Side-chain replacements in an antibody Fv against CcmA

The target is the bacterial cell shape determination protein CcmA: MFKKQEADNFKEAETIIGPSVKVEGDFVGQGNIIVDGVIKGSVTTNGNLRVGEQAKITAAVTAANALISGEIHGNVTIKGDLELTENAKIFGDVETKSICVARGAILNGKCAMTNDEIKNNKKQPLEKTEPEIRL

The starting Fv, with its heavy chain (HC) and light chain (LC) each numbered sequentially, is: VH: EVQLVESGGGLVQPGGSLKLSCAASGFDLSKFWMNWVRQAPGKGLEWVARILRKASSYDTYYADSVKDRFTISRDDSKNTAYLQMNNLKTEDTAVYYCARLPLEGGFAIDYWGQGTLVTVSS VL: QTVVTQEPSLTVSPGGTVTLTCGSSTGAVDPYNFPNWVQQKPGQAPRGLIGSTSNRLSGTPARFSGSLLGGKAALTLSGVQPEDEAEYYCLLLSRSSAVFGGGTKLTVL

Predicted starting complex, target first:
């Protein structure tokens, strides 16, 4: 189960930053990125991002989808799905389409879950009532 | 308000030099990669040069058409980017735009200046 | 040497739907080409519309959407307005370069 679904998400991982690697700079990924080491600066990809349990990213992070098991100090922008595992720690603001947070994960910042349809039609639903999340 | 204002364009003879400036306001230039893009009269857009920010060692990149003649630079303390143009040719005649590239929220050229005209003519 | 190819011109009626495409000579356009779309009206500076394939930039109307379609980047305008008459440039970005297409002149009739 794990290998089939994970293989599809990362079968073409084009960049792997190993556990002993420490880099400072603006990282613009070549598709899917796996980070197990330390990054300072920024991490940007249109592909998927996996952040390992020992990874520490002091950076703004932008990706299509992300699986976070490590520590991030910076703002996180995910186009689609963001998953935080039980050891994940995010210190910064998050914008994503959807989020799944495992018990034990830490998210210390604002989290906005935006949908292009909701964002673009904001005035119509907002004019009548509180957001539907209150129900 | 995010604003980019180019200056330093003008008329110059072939073989001459000009230095363009791009003054930024409403944001901190030091957090962005900066680009120069040109447009010859009646033609499309052509990328010219890029300079990265301090975190990426201020690395520079150039289109083949201008390599070794043009030098992009920045002074983050003045919130300004520059394009030094040497050995100018008539085909360098264009409106030159500066444009910023954020490293947060996507990889996109999001804001453009109004341009400065460079005319290379005898 | 990458060449980015766009339709030279397209025509659409007001309220109609049109799709502009952007192809690369080096193969299919994929997410890490970071396709951008730029609008330029006559006599004006360019304006960014779409970045990273589908991300609407600040001030971009909702009728503009970006996607990947059949190995090309695509800009779709739904419910086209007369003020959308402009030239539209595709741009493929990387860390070390940027390549513009030749532009598509969109006429709204």
């Amino acid at each position: 189960m794990f290998k089939k679904q994970e293989a599809d998400n990362f079968k073409e991982a084009e960049t792997i930053i190993g556990p002993s690697v420490k880099v400072e700079g603006d990282f613009v990924g070549q598709g899917n990125i796996i980070v197990d080491g330390v990054i300072k600066g920024s991490v940007t990809t249109n592909g998927n991002l996996r952040v390992g349990e020992q990874a520490k990213i002091t950076a703004a992070v932008t990706a299509a989808n992300a699986l976070i098991s490590g520590e991030i100090h910076g703002n996180v922008t995910i186009k689609g799905d963001l998953e935080l595992t039980e050891n994940a720690k995010i210190f910064g603001d998050v914008e994503t389409k959807s989020i799944c947070v495992a018990r034990g994960a830490i998210l210390n910042g604002k989290c906005a879950m935006t949908n292009d349809e909701i964002k673009n039609n904001k005035k119509q639903p907002l004019e009548k009532t509180e957001p539907e999340i209150r129900l | 308000e995010v604003q980019l204002v180019e200056s330093g364009g003008g008329l110059v003879q072939p073989g001459g030099s000009l230095k363009l400036s791009c003054a930024a306001s409403g944001f901190d230039l030091s957090k962005f990669w900066m680009n120069w893009v040109r447009q010859a009269p009646g033609k499309g857009l052509e990328w010219v040069a890029r300079i990265l920010r301090k975190a990426s060692s201020y690395d520079t990149y150039y289109a083949d058409s201008v390599k070794d003649r043009f030098t992009i630079s920045r002074d983050d303390s003045k919130n300004t980017a520059y394009l030094q143009m040497n050995n100018l040719k008539t085909e360098d005649t264009a409106v030159y735009y500066c444009a910023r590239l954020p490293l947060e929220g996507g990889f996109a050229i999001d804001y453009w200046g109004q341009g400065t005209l460079v005319t290379v003519s005898s | 040497q990458t060449v980015v190819t766009q339709e030279p011109s397209l025509t659409v009626s007001p309220g109609g739907t049109v799709t502009l495409t952007c192809g690369s000579s080096t193969g299919a356009v994929d997410p890490y080409n970071f396709p951008n779309w730029v609008q330029q009206k006559p006599g004006q500076a360019p304006r960014g519309l779409i970045g990273s394939t589908s991300n609407r930039l600040s001030g971009t109307p909702a009728r503009f959407s970006g996607s990947l379609l059949g190995g090309k980047a695509a800009l779709t305008l739904s419910g086209v307005q007369p003020e959308d008459e402009a030239e539209y440039y595709c741009l493929l970005l990387s860390r070390s370069s940027a390549v513009f297409g030749g532009g598509t002149k969109l006429t709204v009739l």

All structures and binding outcomes here come from prediction, and none has been measured.

The first mutant carries HC S56->F in CDR-H2, where the serine hydrogen bonds to both the side chain and the backbone of target D26. Predicted binding is greatly reduced, and the starting design remains the current lead. The mutant cannot be placed reliably on the target. Phenylalanine has no hydroxyl to make those bonds, and its ring is probably too large for the space.

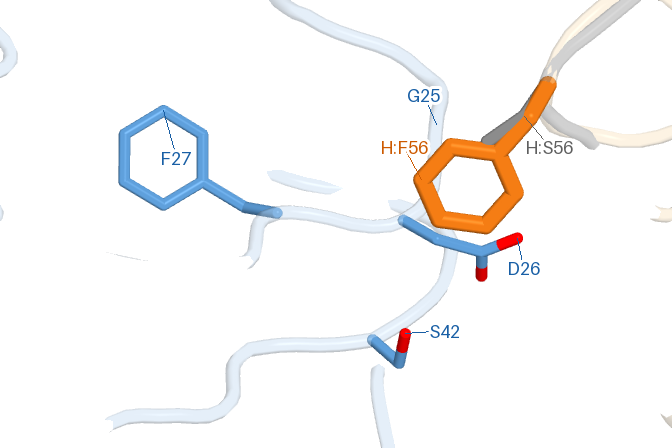
HC S56->F laid onto the earlier design's pose, with the old side chain gray, the new one orange, and target G25, D26, F27 and S42 blue. In every panel, a dashed line is a polar contact in that particular model; a bond that most other predictions lack is treated as absent in the text.

HC G106->S alters a CDR-H3 glycine that only grazes target T62. Predicted binding is essentially unchanged, so the glycine stays. The serine finds no lasting partner, although the Fv shifts and LC Y32 comes to rest against target N46. There seems to be room here for a small side chain, but little for it to do.

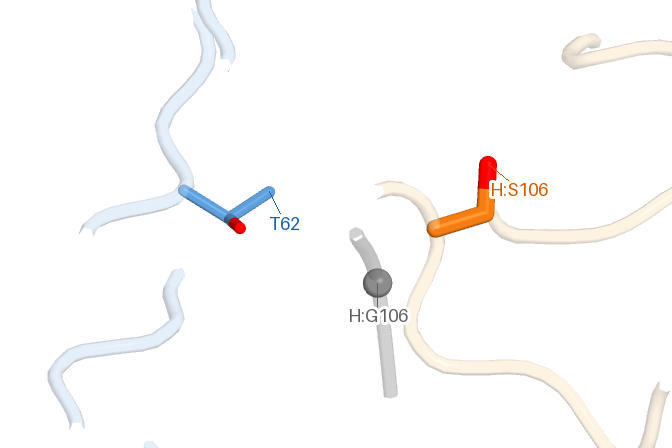
HC G106->S, shown with target T62.

In CDR-L2, LC S54->K replaces a serine in marginal contact with target K79. The replacement reduces predicted binding and is dropped. No dependable pose emerges, but a lysine next to target K79 would bring like charges together, which may account for the loss.

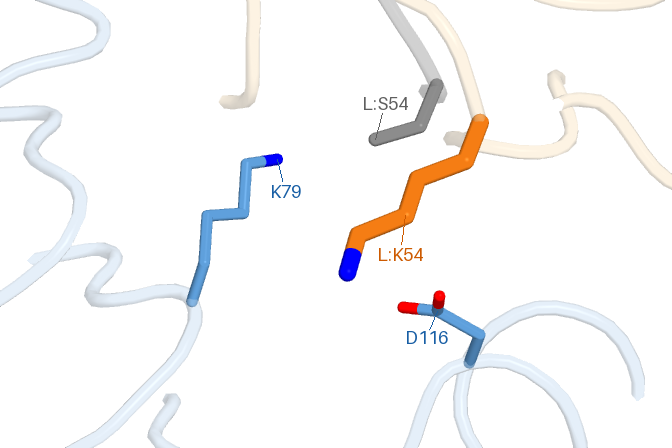
LC S54->K, shown with target K79 and D116.

One position along, LC N55->P replaces an asparagine that also just brushes target K79. Predicted binding is improved, and this mutant becomes the current lead. The proline makes no consistent contact itself. Instead the Fv settles differently, with LC Y32 packing against target N46 and G47 and LC S52 hydrogen bonding to target N46. Proline restricts the backbone, so it may act indirectly through the shape of the loop.

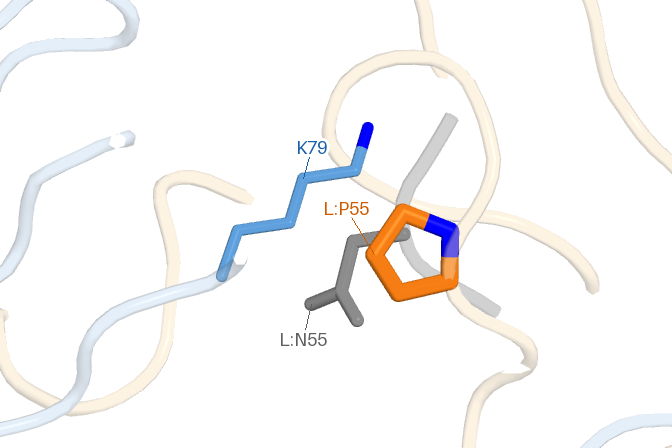
LC N55->P, shown with target K79.

The next mutant is HC E104->V in CDR-H3. The glutamate lies against target A60 and N75 and hydrogen bonds to the latter. Predicted binding is sharply reduced, and the current lead keeps its glutamate. The prediction gives no trustworthy complex. Valine is short and nonpolar, so a likely cause is the loss of both the reach and the hydrogen bond acceptor that engage target N75.

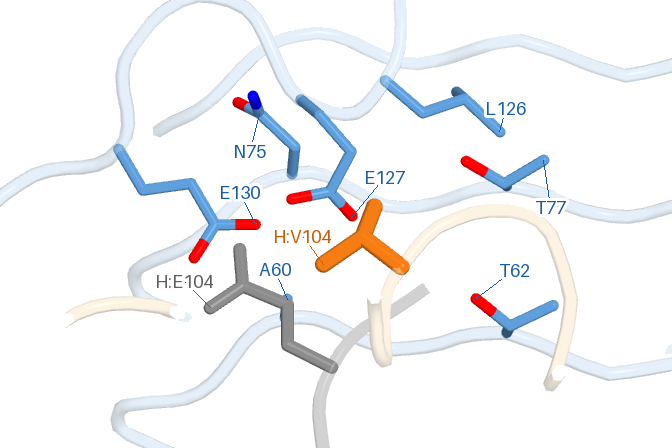
HC E104->V, with target residues including A60, T62, N75 and T77.

LC Y32->F removes the hydroxyl from a CDR-L1 tyrosine that rests on the target loop residues Q30, G31, N46 and G47. This leaves predicted binding about the same, and the tyrosine is retained. Phenylalanine covers the same residues, which suggests that the ring does the work and the hydroxyl adds little.

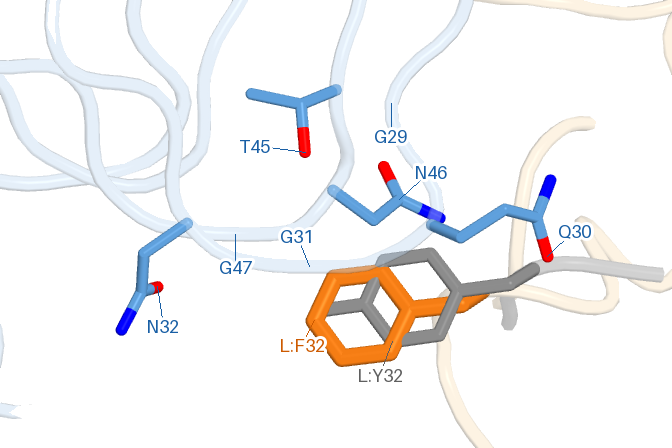
LC Y32->F, with target residues including Q30, G31, N46 and G47.

A double mutant combines HC A55->R and HC F107->R. The alanine, in CDR-H2, lightly touches target E24, G25, D26 and G41, while the phenylalanine, in CDR-H3, packs against target V28. Predicted binding is greatly reduced, and neither replacement is kept. There is no reliable pose to inspect. Arginine could crowd the target at HC 55 or bury a charge against target V28 at HC 107, and this mutant cannot separate the two effects.

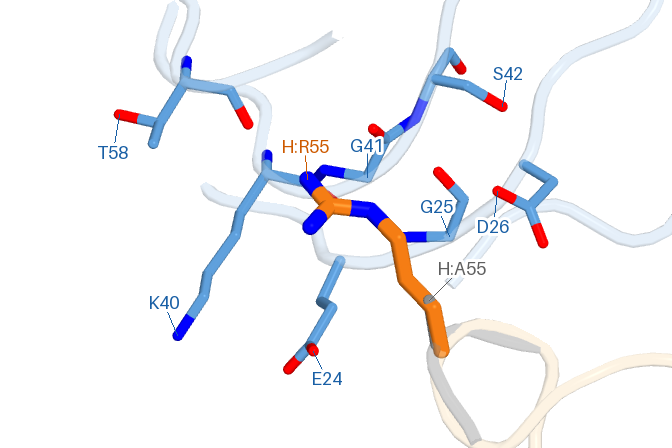
HC A55->R laid onto the earlier design's pose, with target residues including E24, G25, D26 and G41.

HC W33->Y exchanges one aromatic residue for another in CDR-H1. The tryptophan hydrogen bonds to target D26 and lies across both D26 and V28. The result is a large reduction in predicted binding, so tryptophan stays. The mutant's position on the target is uncertain. Tyrosine can also donate a hydrogen bond, but its shape probably prevents it from bonding and packing at once as the indole does.

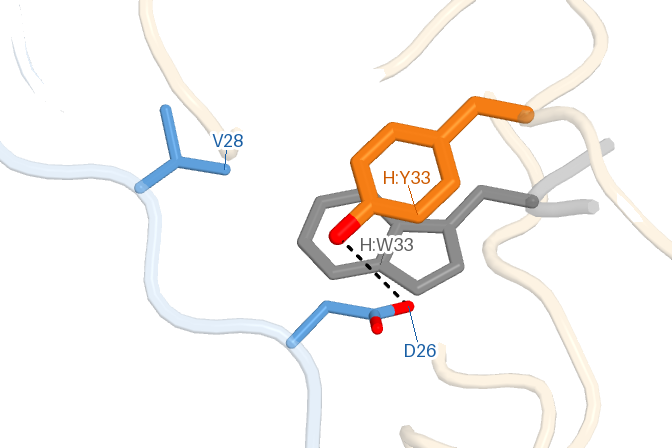
HC W33->Y, shown with target D26 and V28.

With HC R53->S, the change falls on a CDR-H2 arginine that packs against target D26, forms a salt bridge with it, and hydrogen bonds to the backbone of target G41. Predicted binding is strongly reduced, and the current lead stands. No convincing complex is modelled. Serine is short and neutral, so it presumably gives up both the charge pairing and the backbone bond.

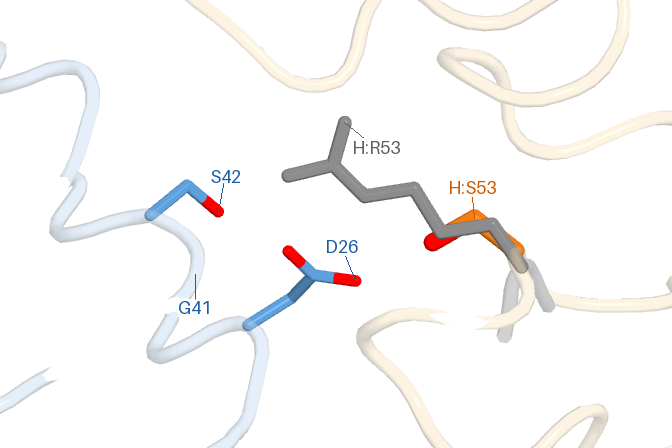
HC R53->S laid onto the earlier design's pose, with target D26, G41 and S42.

HC A55->V returns to the alanine that skims target E24, G25, D26 and G41. Predicted binding is improved, and the current lead now carries HC V55 along with LC P55. In a shifted pose, the valine packs against target E24, G25 and G41. Glycines leave the target backbone exposed, and a compact branched side chain plausibly fills the space above them better than a methyl group does.

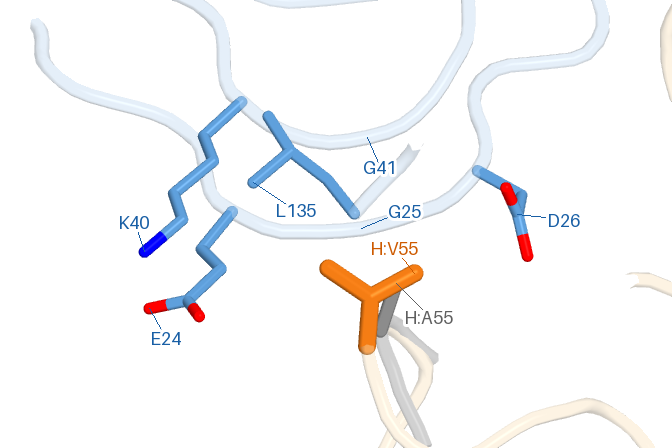
HC A55->V, with the old binder laid onto the new pose and target residues including E24, G25, D26, K40 and G41.

At the same position, HC V55->K puts a lysine in place of the valine that sits on target E24, G25 and G41. Predicted binding is greatly reduced, so valine remains. The Fv moves, and the valine's packing gives way to a backbone-to-backbone hydrogen bond with target G25. HC F107 gains contact with target T44, and LC F34 with target T44 and T45, without making up the loss. Despite the nearby acidic residues, this site appears to value a snug fit over a positive charge.

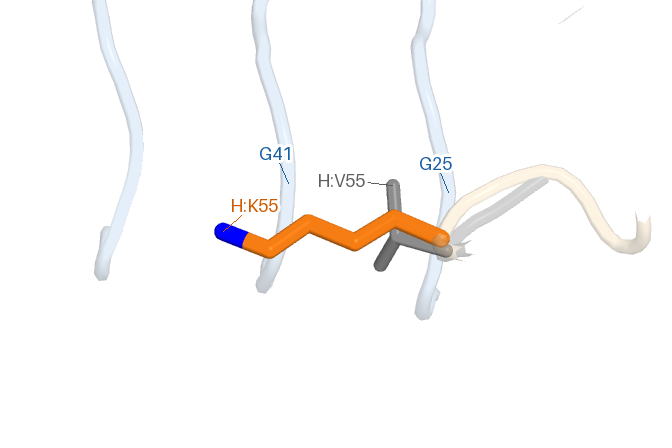
HC V55->K, with the old binder laid onto the new pose and target G25 and G41.

LC S52->Y enlarges a CDR-L2 serine that hydrogen bonds to target N46 and, through its own backbone, to target K79. Predicted binding is more or less unchanged, and the serine is kept. The tyrosine leans on target N46, and as the pose adjusts, HC F107 meets target T44 and LC F34 meets target T44 and T45. The added packing may roughly offset the lost hydrogen bonds.

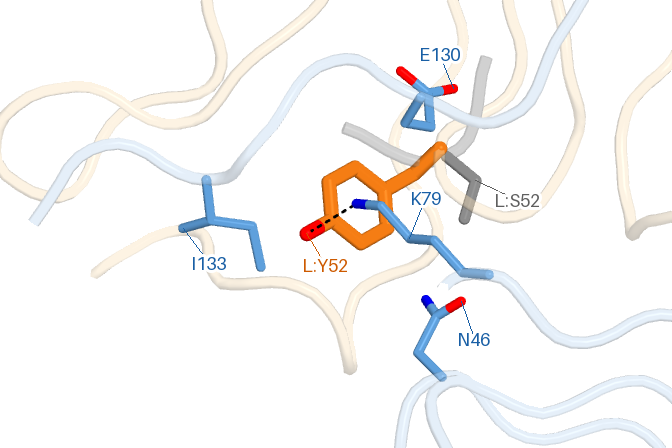
LC S52->Y, with target residues including N46 and K79.

HC R53->K swaps one basic residue for another where the arginine packs against target D26 and forms a salt bridge with it. Predicted binding is sharply reduced, and arginine stays in the current lead. The lysine mutant has no well-defined pose. Taken with the serine mutant, this suggests that charge alone is insufficient, and that arginine's reach and flat guanidinium group matter too.

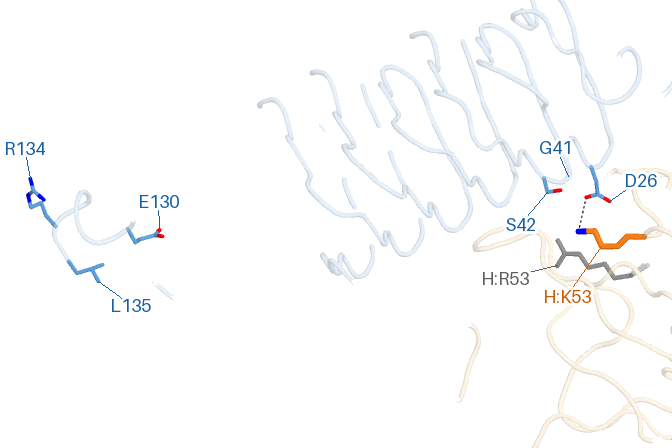
HC R53->K, with target residues including D26, G41 and S42.

Another mutant pairs HC R100->N in CDR-H3 with LC F34->E in CDR-L1. The arginine has no regular contact with the target, whereas the phenylalanine packs against target V28 and N46. Together the replacements greatly reduce predicted binding, and both are dropped. The complex cannot be modelled with confidence. A carboxylate would be a poor partner for target V28, but the arginine might also support the shape of CDR-H3, so either replacement could be responsible.

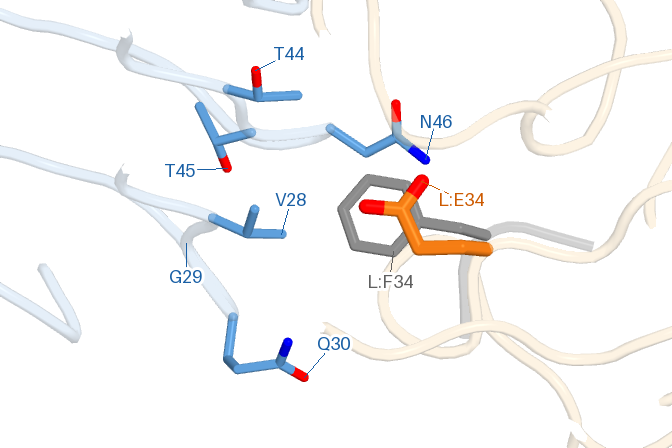
LC F34->E laid onto the earlier design's pose, with target residues including V28, T44, T45 and N46.

HC F107->L comes together with LC P55->N, which restores the starting asparagine. The phenylalanine rests on target V28, and the proline has no persistent partner. Predicted binding is improved, and the double mutant becomes the current lead. Leucine keeps the contact with target V28, while the asparagine only grazes target K79. In the shifted pose, LC F34 packs against target T44 and LC R95 against target V28, and HC E104 loses its packing with target N75 but keeps the hydrogen bond. The smaller leucine may let its neighbours approach, though neither replacement can be credited alone. The earlier gain with LC P55 evidently does not make proline a requirement.

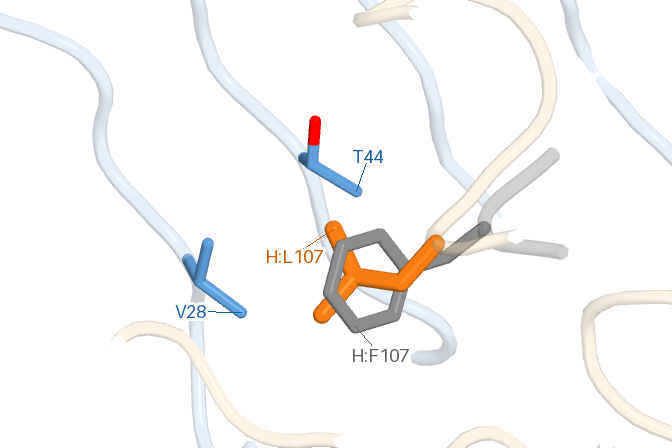
HC F107->L, shown with target V28 and T44.

LC S52->K revisits the serine that hydrogen bonds to target N46. Predicted binding is greatly reduced, and the replacement is not kept. The pose changes, leaving the lysine in only glancing contact with target N46 and T62. Since tyrosine is tolerated here, neither size nor the lost bond seems a full explanation. More likely, lysine offers no packing in return and brings a positive charge near target K79.

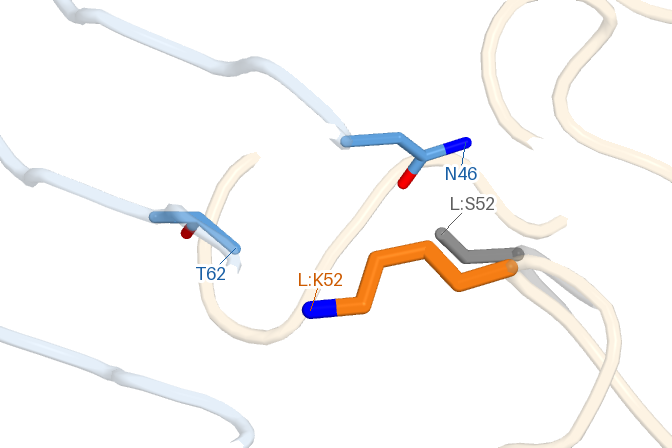
LC S52->K, with the old binder laid onto the new pose and target N46 and T62.

The best design of the series differs from the start by HC A55->V and HC F107->L, with LC 55 back at asparagine. Its predicted binding is greatly improved over the start, and its interface is modelled with moderate confidence.

Its sequence is: VH: EVQLVESGGGLVQPGGSLKLSCAASGFDLSKFWMNWVRQAPGKGLEWVARILRKVSSYDTYYADSVKDRFTISRDDSKNTAYLQMNNLKTEDTAVYYCARLPLEGGLAIDYWGQGTLVTVSS VL: QTVVTQEPSLTVSPGGTVTLTCGSSTGAVDPYNFPNWVQQKPGQAPRGLIGSTSNRLSGTPARFSGSLLGGKAALTLSGVQPEDEAEYYCLLLSRSSAVFGGGTKLTVL

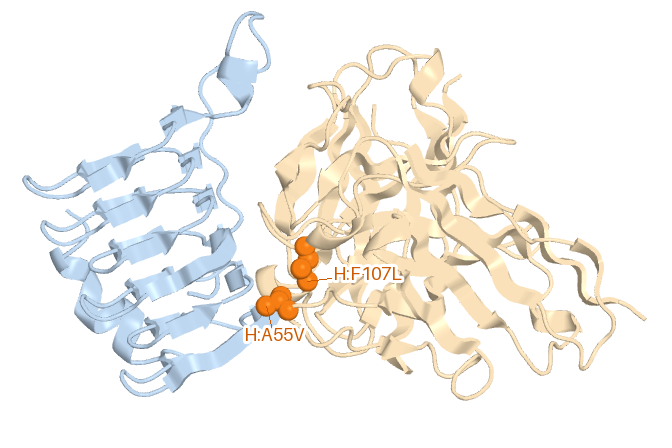
The whole final complex, with the target pale blue, the binder pale orange, and the side chains that differ from the start as orange spheres.

The predictions favor a binder that surrounds target D26 with well-fitted partners: a tryptophan at HC 33 that both packs and hydrogen bonds, an arginine at HC 53 for the salt bridge, and a small hydroxyl side chain at HC 56. Beside these, they favor a compact nonpolar residue such as valine at HC 55, covering target E24, G25, K40 and G41. Target V28 is met by HC W33, HC L107, LC F34 and LC R95, although the evidence on HC 107 and LC 34 comes only from double mutants. Farther out, the preferred residues are a glutamate at HC 104 to reach target N75, an aromatic ring at LC 32 to lie on the target loops, and a side chain at LC 52 that either bonds to or packs against target N46.

The predictions argue against lysine at HC 55, LC 52 or LC 54, a bulky ring at HC 56, and a short nonpolar residue at HC 104. They also advise caution with charged replacements for the nonpolar residues around target V28. Around target D26, even conservative exchanges, tyrosine for tryptophan or lysine for arginine, carry a large cost in predicted binding.